The binder covers a broad surface of helices, exposed strand edges and connecting loops on its target, a type I restriction enzyme R protein N-terminal domain-containing protein from Bacteroidetes bacterium 4572_128. All structures here, and all gains, losses and ties, are computational estimates rather than measurements.

Target sequence (possibly one domain of the protein): MKHQLFLPSYNEEKLLISFIAPILFSVDFNFEDIKDWYSSWLQGELNGFKFSGKPDFMVAKGKKTPEKPYFFIQEFKRTQNTSDPEDQLLAEMLVAMEINKTNIFHGAFIIGQNWFFVVVEKLKSGNYEYFVSRQFDSLNIENLRQIYINLQAAKKLFCNIK

Starting design, an 85-residue minibinder: MKKQPKDMTIEEIIEYLEEPPDEPIKPEINKEELRKYIFSKIIFKPDGSLYTILEEGSEEYEDYKKKGLKFIRKVNYKSTFTKIN

In silico complex, binder last:
């Protein structure tokens, strides 16, 4: 008997292992020399600061550790009503863009059952634009389908980066 | 009518997701489909926390308010920034 989703006893690790990771594995971000990475170091420089942190999920090249180019970063929390994963995600996406020397980057954040997709773009002026999707409730089957479609589409973007 | 994720095993969910949909579904991941947020500059505090300066009263700040765009900036993360000497 498979366990039920989103029981009150679920902590962040159980939610990741039992629900989020199986979906990410089904998309399959492992192809060519690109791999998925979990809780792996992202280290770089931005605006005269060194950054060191561990994204919950990252798609990047590398063999033993993630290496540039980075393609996608995701953060998640079980906790309701917090924007912690969004702020952390933004910092990681900006650092990843700087390492890649590119002007656009895709990511996502999850708060409990709710997924949000994100794009950051660096303009020629040096300013940034930040775009956030509507909320996708992963307990709604049609929203969950859309999440999967969005992840597959993100994967296709990586295939076009040469 | 459709079975919902709370009533499915993870194996049933994955099987459902892996089946091609009957009709094409447009992805919602590109900036054209997403809500836009504006910030003008990125500043890092001495402790390495991220901070954006969209200063109150600036042209960009007032334009943001007029357009009703959502501005979200909190400083709370598991990462560190260290100033380079």
């Amino acid at each position: 008997m498979k366990h039920q989703l989103f029981l009150p006893s679920y902590n962040e690790e159980k939610l990741l292992i039992s629900f989020i990771a199986p979906i990410l594995f089904s998309v399959d971000f492992n192809f060519e020399d690109i791999k998925d990475w979990y809780s792996s170091w992202l280290q770089g420089e931005l605006n005269g600061f060194k950054f060191s942190g561990k994204p919950d999920f990252m798609v990047a090249k590398g063999k033993k550790t993630p290496e540039k180019p980075y393609f996608f970063i995701q953060e998640f929390k079980r906790t309701q009503n917090t924007s912690d994963p969004e702020d952390q995600l933004l910092a990681e996406m900006l650092v990843a863009m700087e390492i890649n020397k590119t002007n656009i980057f895709h990511g996502a954040f999850i708060i409990g059952q709710n997924w949000f997709f994100v794009v950051v773009e660096k303009l020629k002026s040096g300013n940034y634009e930040y775009f956030v999707s509507r909320q996708f409730d992963s307990l709604n089957i049609e929203n969950l389908r859309q999440i999967y479609i969005n992840l597959q589409a993100a994967k296709k973007l990586f295939c076009n980066i040469k | 009518m459709k079975k919902q994720p709370k009533d499915m095993t993870i194996e049933e969910i994955i099987e459902y997701l892996e089946e091609p949909p009957d009709e094409p579904i447009k992805p919602e991941i590109n900036k054209e489909e997403l809500r836009k947020y504006i910030f003008s500059k990125i500043i890092f505090k001495p402790d390495g926390s991220l901070y954006t300066i969209l200063e109150e009263g600036s042209e960009e700040y007032e334009d943001y308010k007029k357009k009703g765009l959502k501005f979200i900036r909190k400083v709370n993360y598991k990462s560190t920034f260290t100033k380079i000497n």

Each round edits the template, meaning the best design so far, and is compared with it.

## Round 1: I29F/K78E/F81L

I29F/K78E/F81L likely disfavors complex formation. The binder's loop residue Ile29 sits among the target's Phe117, Asn150, Ala153 and Ala154; phenylalanine reaches toward Phe72 and His106 but leaves Ala153. Glu78 gives up lysine's salt bridges to the target's Asp56 and Glu75, which a negative charge would repel. In the binder's last strand, the smaller Leu81 keeps target Phe49 and Phe51 but loses Ala91 and Val95. Any of these could contribute, and the template stays.

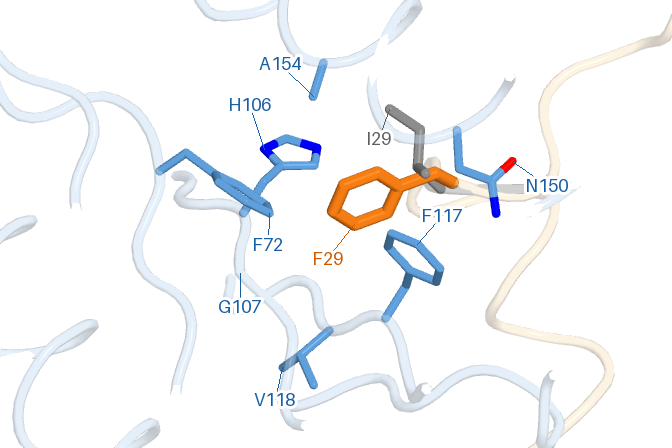
I29F near the target's Phe72, His106 and Phe117, with the old side chain gray, the new one orange and target residues blue. The close-ups each come from a single predicted structure, whose polar contacts are dashed; the text follows the consensus of the predictions, so the two can differ.

## Round 2: I10W/E11Y/Y16F

Scored I10W/E11Y/Y16F. Verdict: a predicted loss. All three lie in the binder's first helix. Trp10 keeps isoleucine's contacts with the target's Phe19 and Pro22 and adds His3, Leu5 and Ile23. Position 11 holds no lasting contact either way, and Phe16 preserves tyrosine's contacts with target Ile141 and Arg145. However, the binder's Ile14 loses target Pro22 and Ile23, so the added bulk may unseat the helix. The edits are dropped.

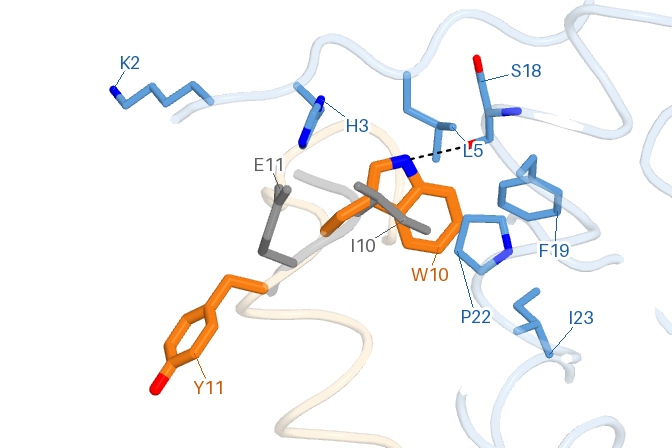
I10W and E11Y with the target's His3, Leu5, Phe19, Pro22 and Ile23.

## Round 3: N30G/D63E/L69K

The N30G/D63E/L69K variant is predicted to bind the target more avidly than the template. The binder's Asn30 only grazes target His106, Val119 and Leu157, and glycine just brushes Val119 and Phe131. Positions 63 and 69, in a helix and a loop, make no steady contact before or after. Binder residues 35 to 37 even lose interactions with target Glu129 and Val132, so the contacts do not explain the gain. Glycine might ease the turn into the second helix, but its effect is not isolated. All three edits enter the template.

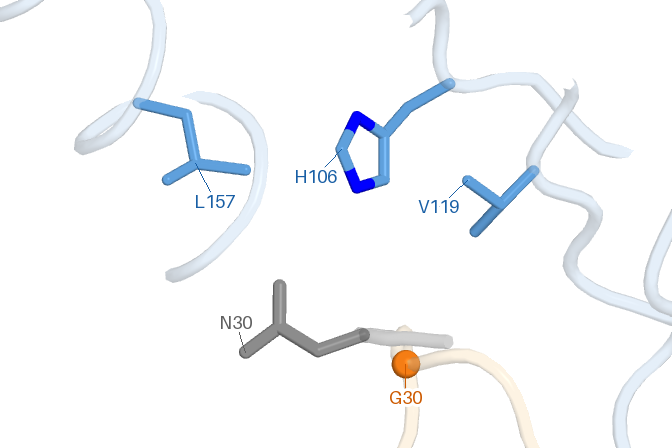
N30G beside the target's His106, Val119 and Leu157.

## Round 4: E19K

E19K likely favors complex formation. This loop position, just past the binder's first helix, hydrogen-bonds to the target's Arg145 through its backbone with either side chain. Farther away, the binder's Tyr77 picks up target Gln88, and its Phe81 picks up Leu46. The charge reversal may improve the overall electrostatics, though no local contact accounts for the result. Lys19 is carried forward.

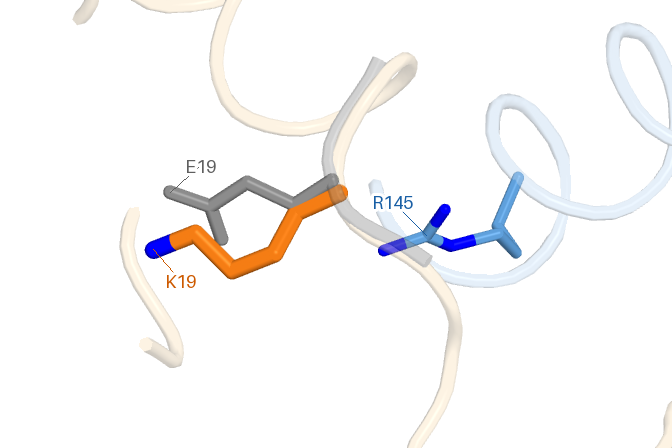
E19K beside the target's Arg145.

## Round 5: K78R

Scored K78R. Verdict: predicted neutral. In the current template, the binder's loop residue Lys78 rests against target Ser83 and hydrogen-bonds to Gln88 through its backbone. Arginine keeps that bond, leans on Gln88 instead of Ser83, and forms a salt bridge with target Glu75. The two long, positive side chains seem interchangeable, and lysine stays.

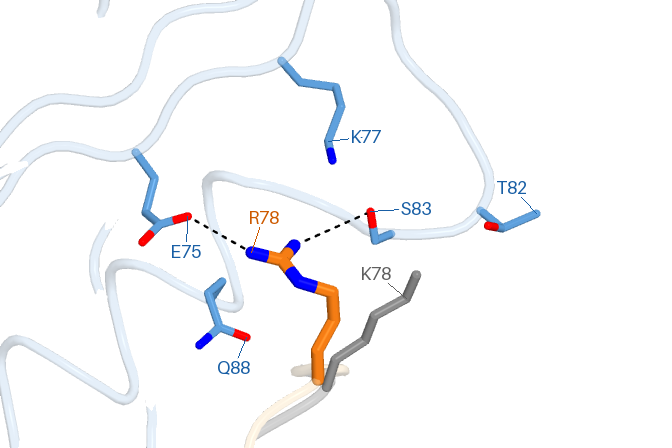
K78R among the target's Glu75, Ser83 and Gln88.

## Round 6: K31Y

The K31Y variant is predicted to bind less avidly than the template. Lys31, in the binder's second helix, lies against the target's Phe131 and forms a salt bridge with Glu121. Tyrosine touches both residues but cannot supply the charge. The missing salt bridge is the probable cost, and Lys31 is retained.

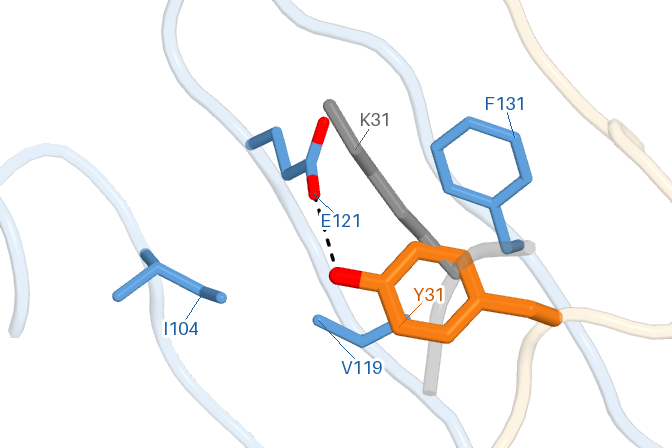
K31Y with the target's Glu121 and Phe131.

## Round 7: L34M

L34M likely leaves complex formation unaffected. From the same helix, the binder's Leu34 nestles against target Val118, Phe131, Val132 and Ser133. Methionine keeps these and extends to Phe117 and Val119. Either hydrophobic side chain appears to serve, with methionine's flexibility perhaps offsetting its longer reach. Leucine stays.

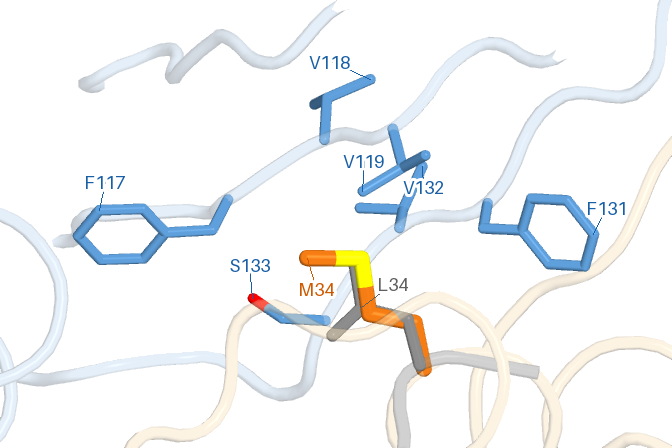
L34M against the target's Phe117, Val118, Val119 and Phe131.

## Round 8: K6R/M8D/Y37F

Scored K6R/M8D/Y37F. Verdict: a large predicted loss. In the binder's opening loop, Lys6 and Met8 only skim the target's N-terminus. Arg6 holds no steady contact, Asp8 loses methionine's light touch on target Ile141, and the binder's Gln4 also lets go of Ile141. Tyr37, ending the second helix, lies on target Ser133 and Arg134, whereas Phe37 sits by Asn127 and Glu129. That suggests slippage along the target strand, though no single edit can be blamed. The template is unchanged.

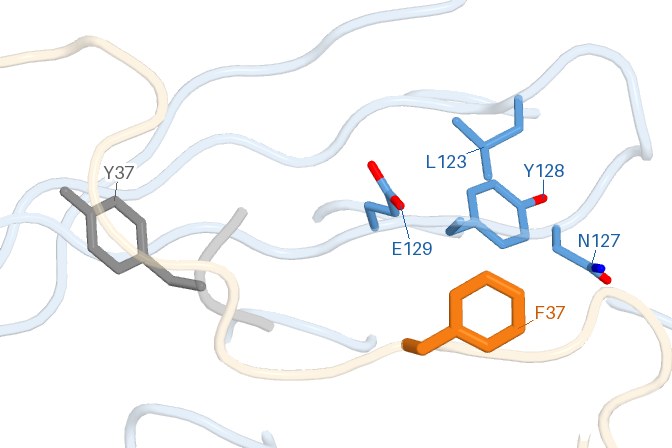
Y37F near the target's Asn127 and Glu129, with the old binder superposed on the new pose.

## Round 9: Q4M/Y37D/R73V

The Q4M/Y37D/R73V variant is expected to bind far less avidly than the template. Met4 lacks glutamine's hydrogen bond to the backbone of target Ile141. Asp37 abandons tyrosine's contacts and merely grazes target Val132. In the binder's third strand, Val73 forfeits arginine's salt bridges with target Glu86 and Asp87. The binder's Ile38 also loses its backbone pairing with Val132. These losses plausibly add up, and the edits are discarded.

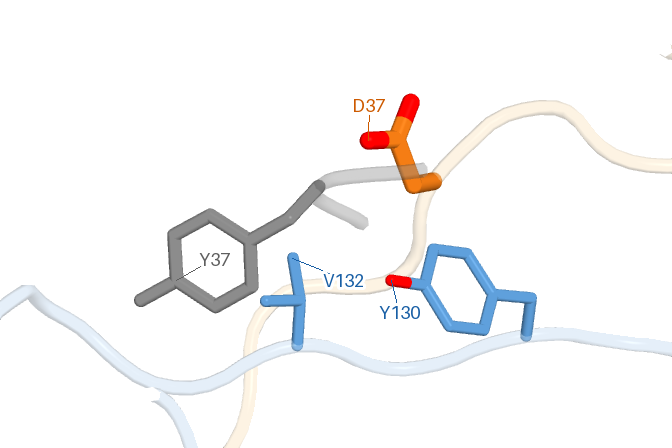
Y37D near the target's Tyr130 and Val132, with the old binder superposed on the new pose.

## Round 10: K78S

K78S likely disfavors complex formation strongly. Serine keeps the backbone bond to the target's Gln88 and adds a side-chain hydrogen bond to it, but loses target Ser83. Since arginine is tolerated, the position probably needs length, positive charge or both near the target's acidic Asp56 and Glu75. Lys78 remains.

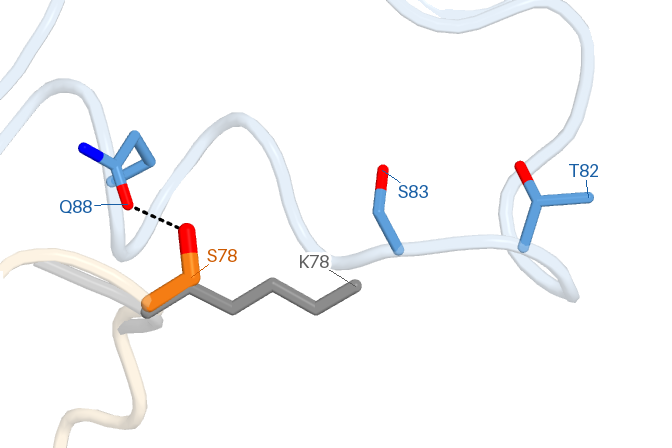
K78S beside the target's Thr82, Ser83 and Gln88.

## Round 11: K2R/I42T/F44S

Scored K2R/I42T/F44S. Verdict: a large predicted loss. Near the binder's N-terminus, Arg2 trades lysine's salt bridge with target Glu142 for contact with Ile141. In the first strand, Ile42 covers target Leu90, Leu94, Tyr128 and Tyr130, while Phe44 covers Leu46, Asn47, Leu94 and Tyr128. Threonine and serine keep none of this, and the backbone pairing with Tyr128 also goes. Small polar side chains probably suit this greasy patch poorly, although their effect cannot be separated from K2R. The template stands.

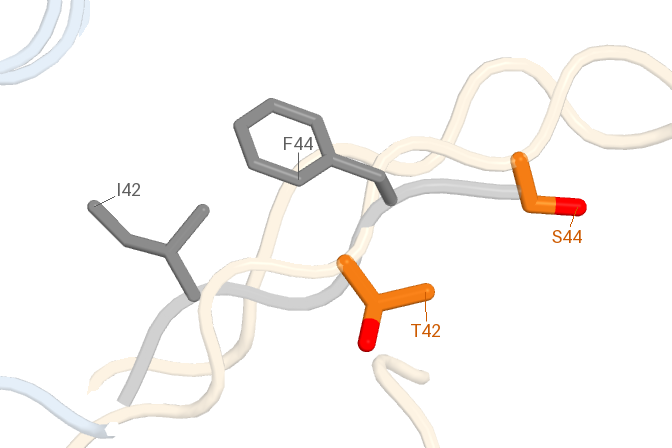
I42T and F44S, with the old binder superposed on the new pose and no target residue near enough to draw.

## Round 12: L34D/R73Y/Y77F

The L34D/R73Y/Y77F variant is predicted to bind much less avidly than the template. Asp34 withdraws from leucine's largely nonpolar site, where burying a charge would be costly, and only brushes target Val132. Tyr73 touches target Asp87 but cannot replace arginine's salt bridges. In the following loop, Phe77 keeps tyrosine's contacts with target Gln88 and Ala91 and adds Asp87. The first two edits look the likelier causes, and none is kept.

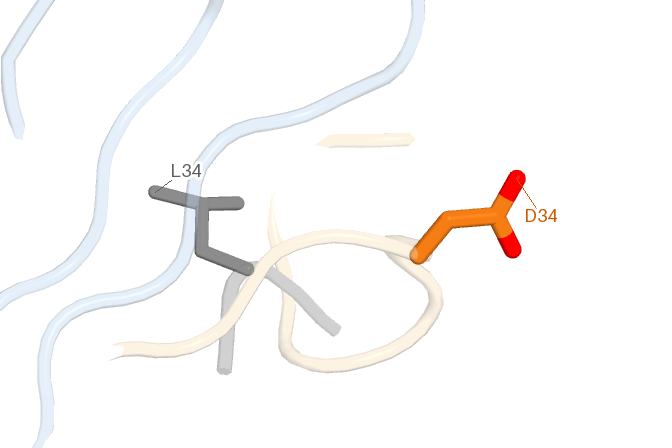
L34D, with the old binder superposed on the new pose and no target residue within drawing range.

## Round 13: I29Y

I29Y likely disfavors complex formation by a wide margin. Tyrosine reaches the target's Phe72 and Val119 and hydrogen-bonds to the backbone of Gly107 and Val118, yet loses isoleucine's contacts with Ala153 and Ala154. Phenylalanine also leaves Ala153 in round 1, suggesting that an aromatic ring fits poorly against this target helix, whatever it gains elsewhere. Ile29 stays.

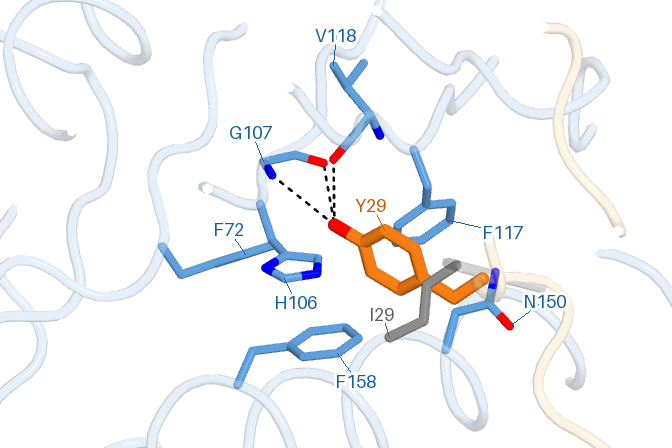
I29Y among the target's Phe72, Gly107, Phe117 and Val118.

## Round 14: K19W/E28Y/K78L

Scored K19W/E28Y/K78L. Verdict: a large predicted loss. Trp19 and Leu78 preserve the contacts of the lysines they replace, but each removes a positive charge. The binder's loop residue Glu28 forms a salt bridge with target Arg134, lies against Phe136 and Gln146, and bonds to Asn150 through its backbone. Tyr28 retains only glancing contact, with target Phe117 and Asn150. This is the most visible damage, though the lost lysines may also matter. The edits are dropped.

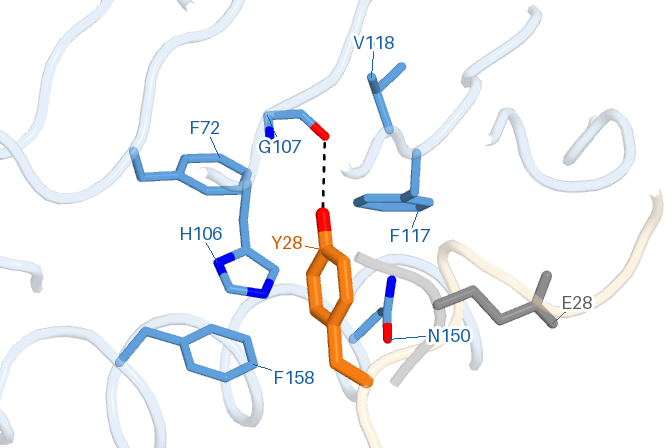
E28Y near the target's Phe117 and Asn150, with the old binder superposed on the new pose.

## Round 15: P27L

The P27L variant is expected to bind far less avidly than the template. In the same binder loop, Pro27 rests on the target's Ile149 and Ala153. Leucine keeps only Ala153, while the binder's Ile29 shifts from target His106 and Ala153 toward Phe158. Proline's rigid ring probably holds the loop in a shape that seats both residues, and it is retained.

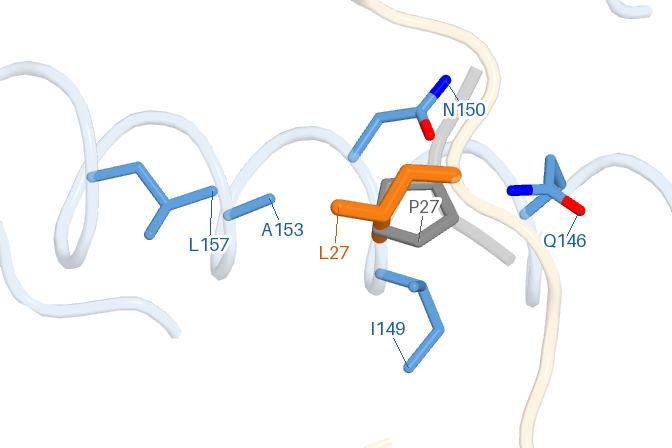
P27L beside the target's Ile149 and Ala153.

## What this target wants

The best design is the round 4 template, carrying E19K/N30G/D63E/L69K, and it is predicted to bind far better than the start.

Final sequence: MKKQPKDMTIEEIIEYLEKPPDEPIKPEIGKEELRKYIFSKIIFKPDGSLYTILEEGSEEYEEYKKKGKKFIRKVNYKSTFTKIN

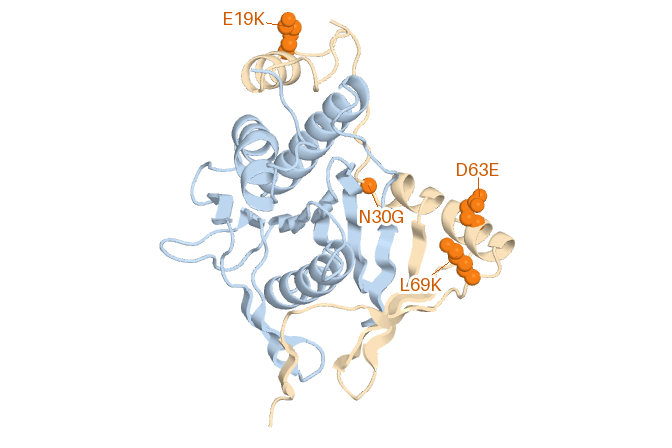
The whole final complex, with the target pale blue, the binder pale orange and side chains that differ from the start as orange spheres.

Single edits give the firmest lessons. The predictions favor a rigid proline at binder position 27 and a compact isoleucine at 29, both against the target helix bearing Ala153. They favor lysine at 31 opposite target Glu121, lysine or arginine at 78, and lysine over glutamate at 19. Either leucine or methionine suits 34.

Grouped edits support the rest more tentatively. The models favor keeping the binder's Glu28 opposite target Arg134, Arg73 opposite Glu86 and Asp87, and Tyr37 by Ser133. They also favor large hydrophobic side chains at binder positions 42, 44 and 81, over the target's Leu94, Tyr128 and Phe49, with backbone pairing along its strand edges left intact.

The predictions argue against aromatic rings at 29, small polar or charged residues on the hydrophobic patches, and stripping the charge from 28, 31, 73 or 78. Extra contacts or hydrogen bonds alone are not enough to bring a predicted gain.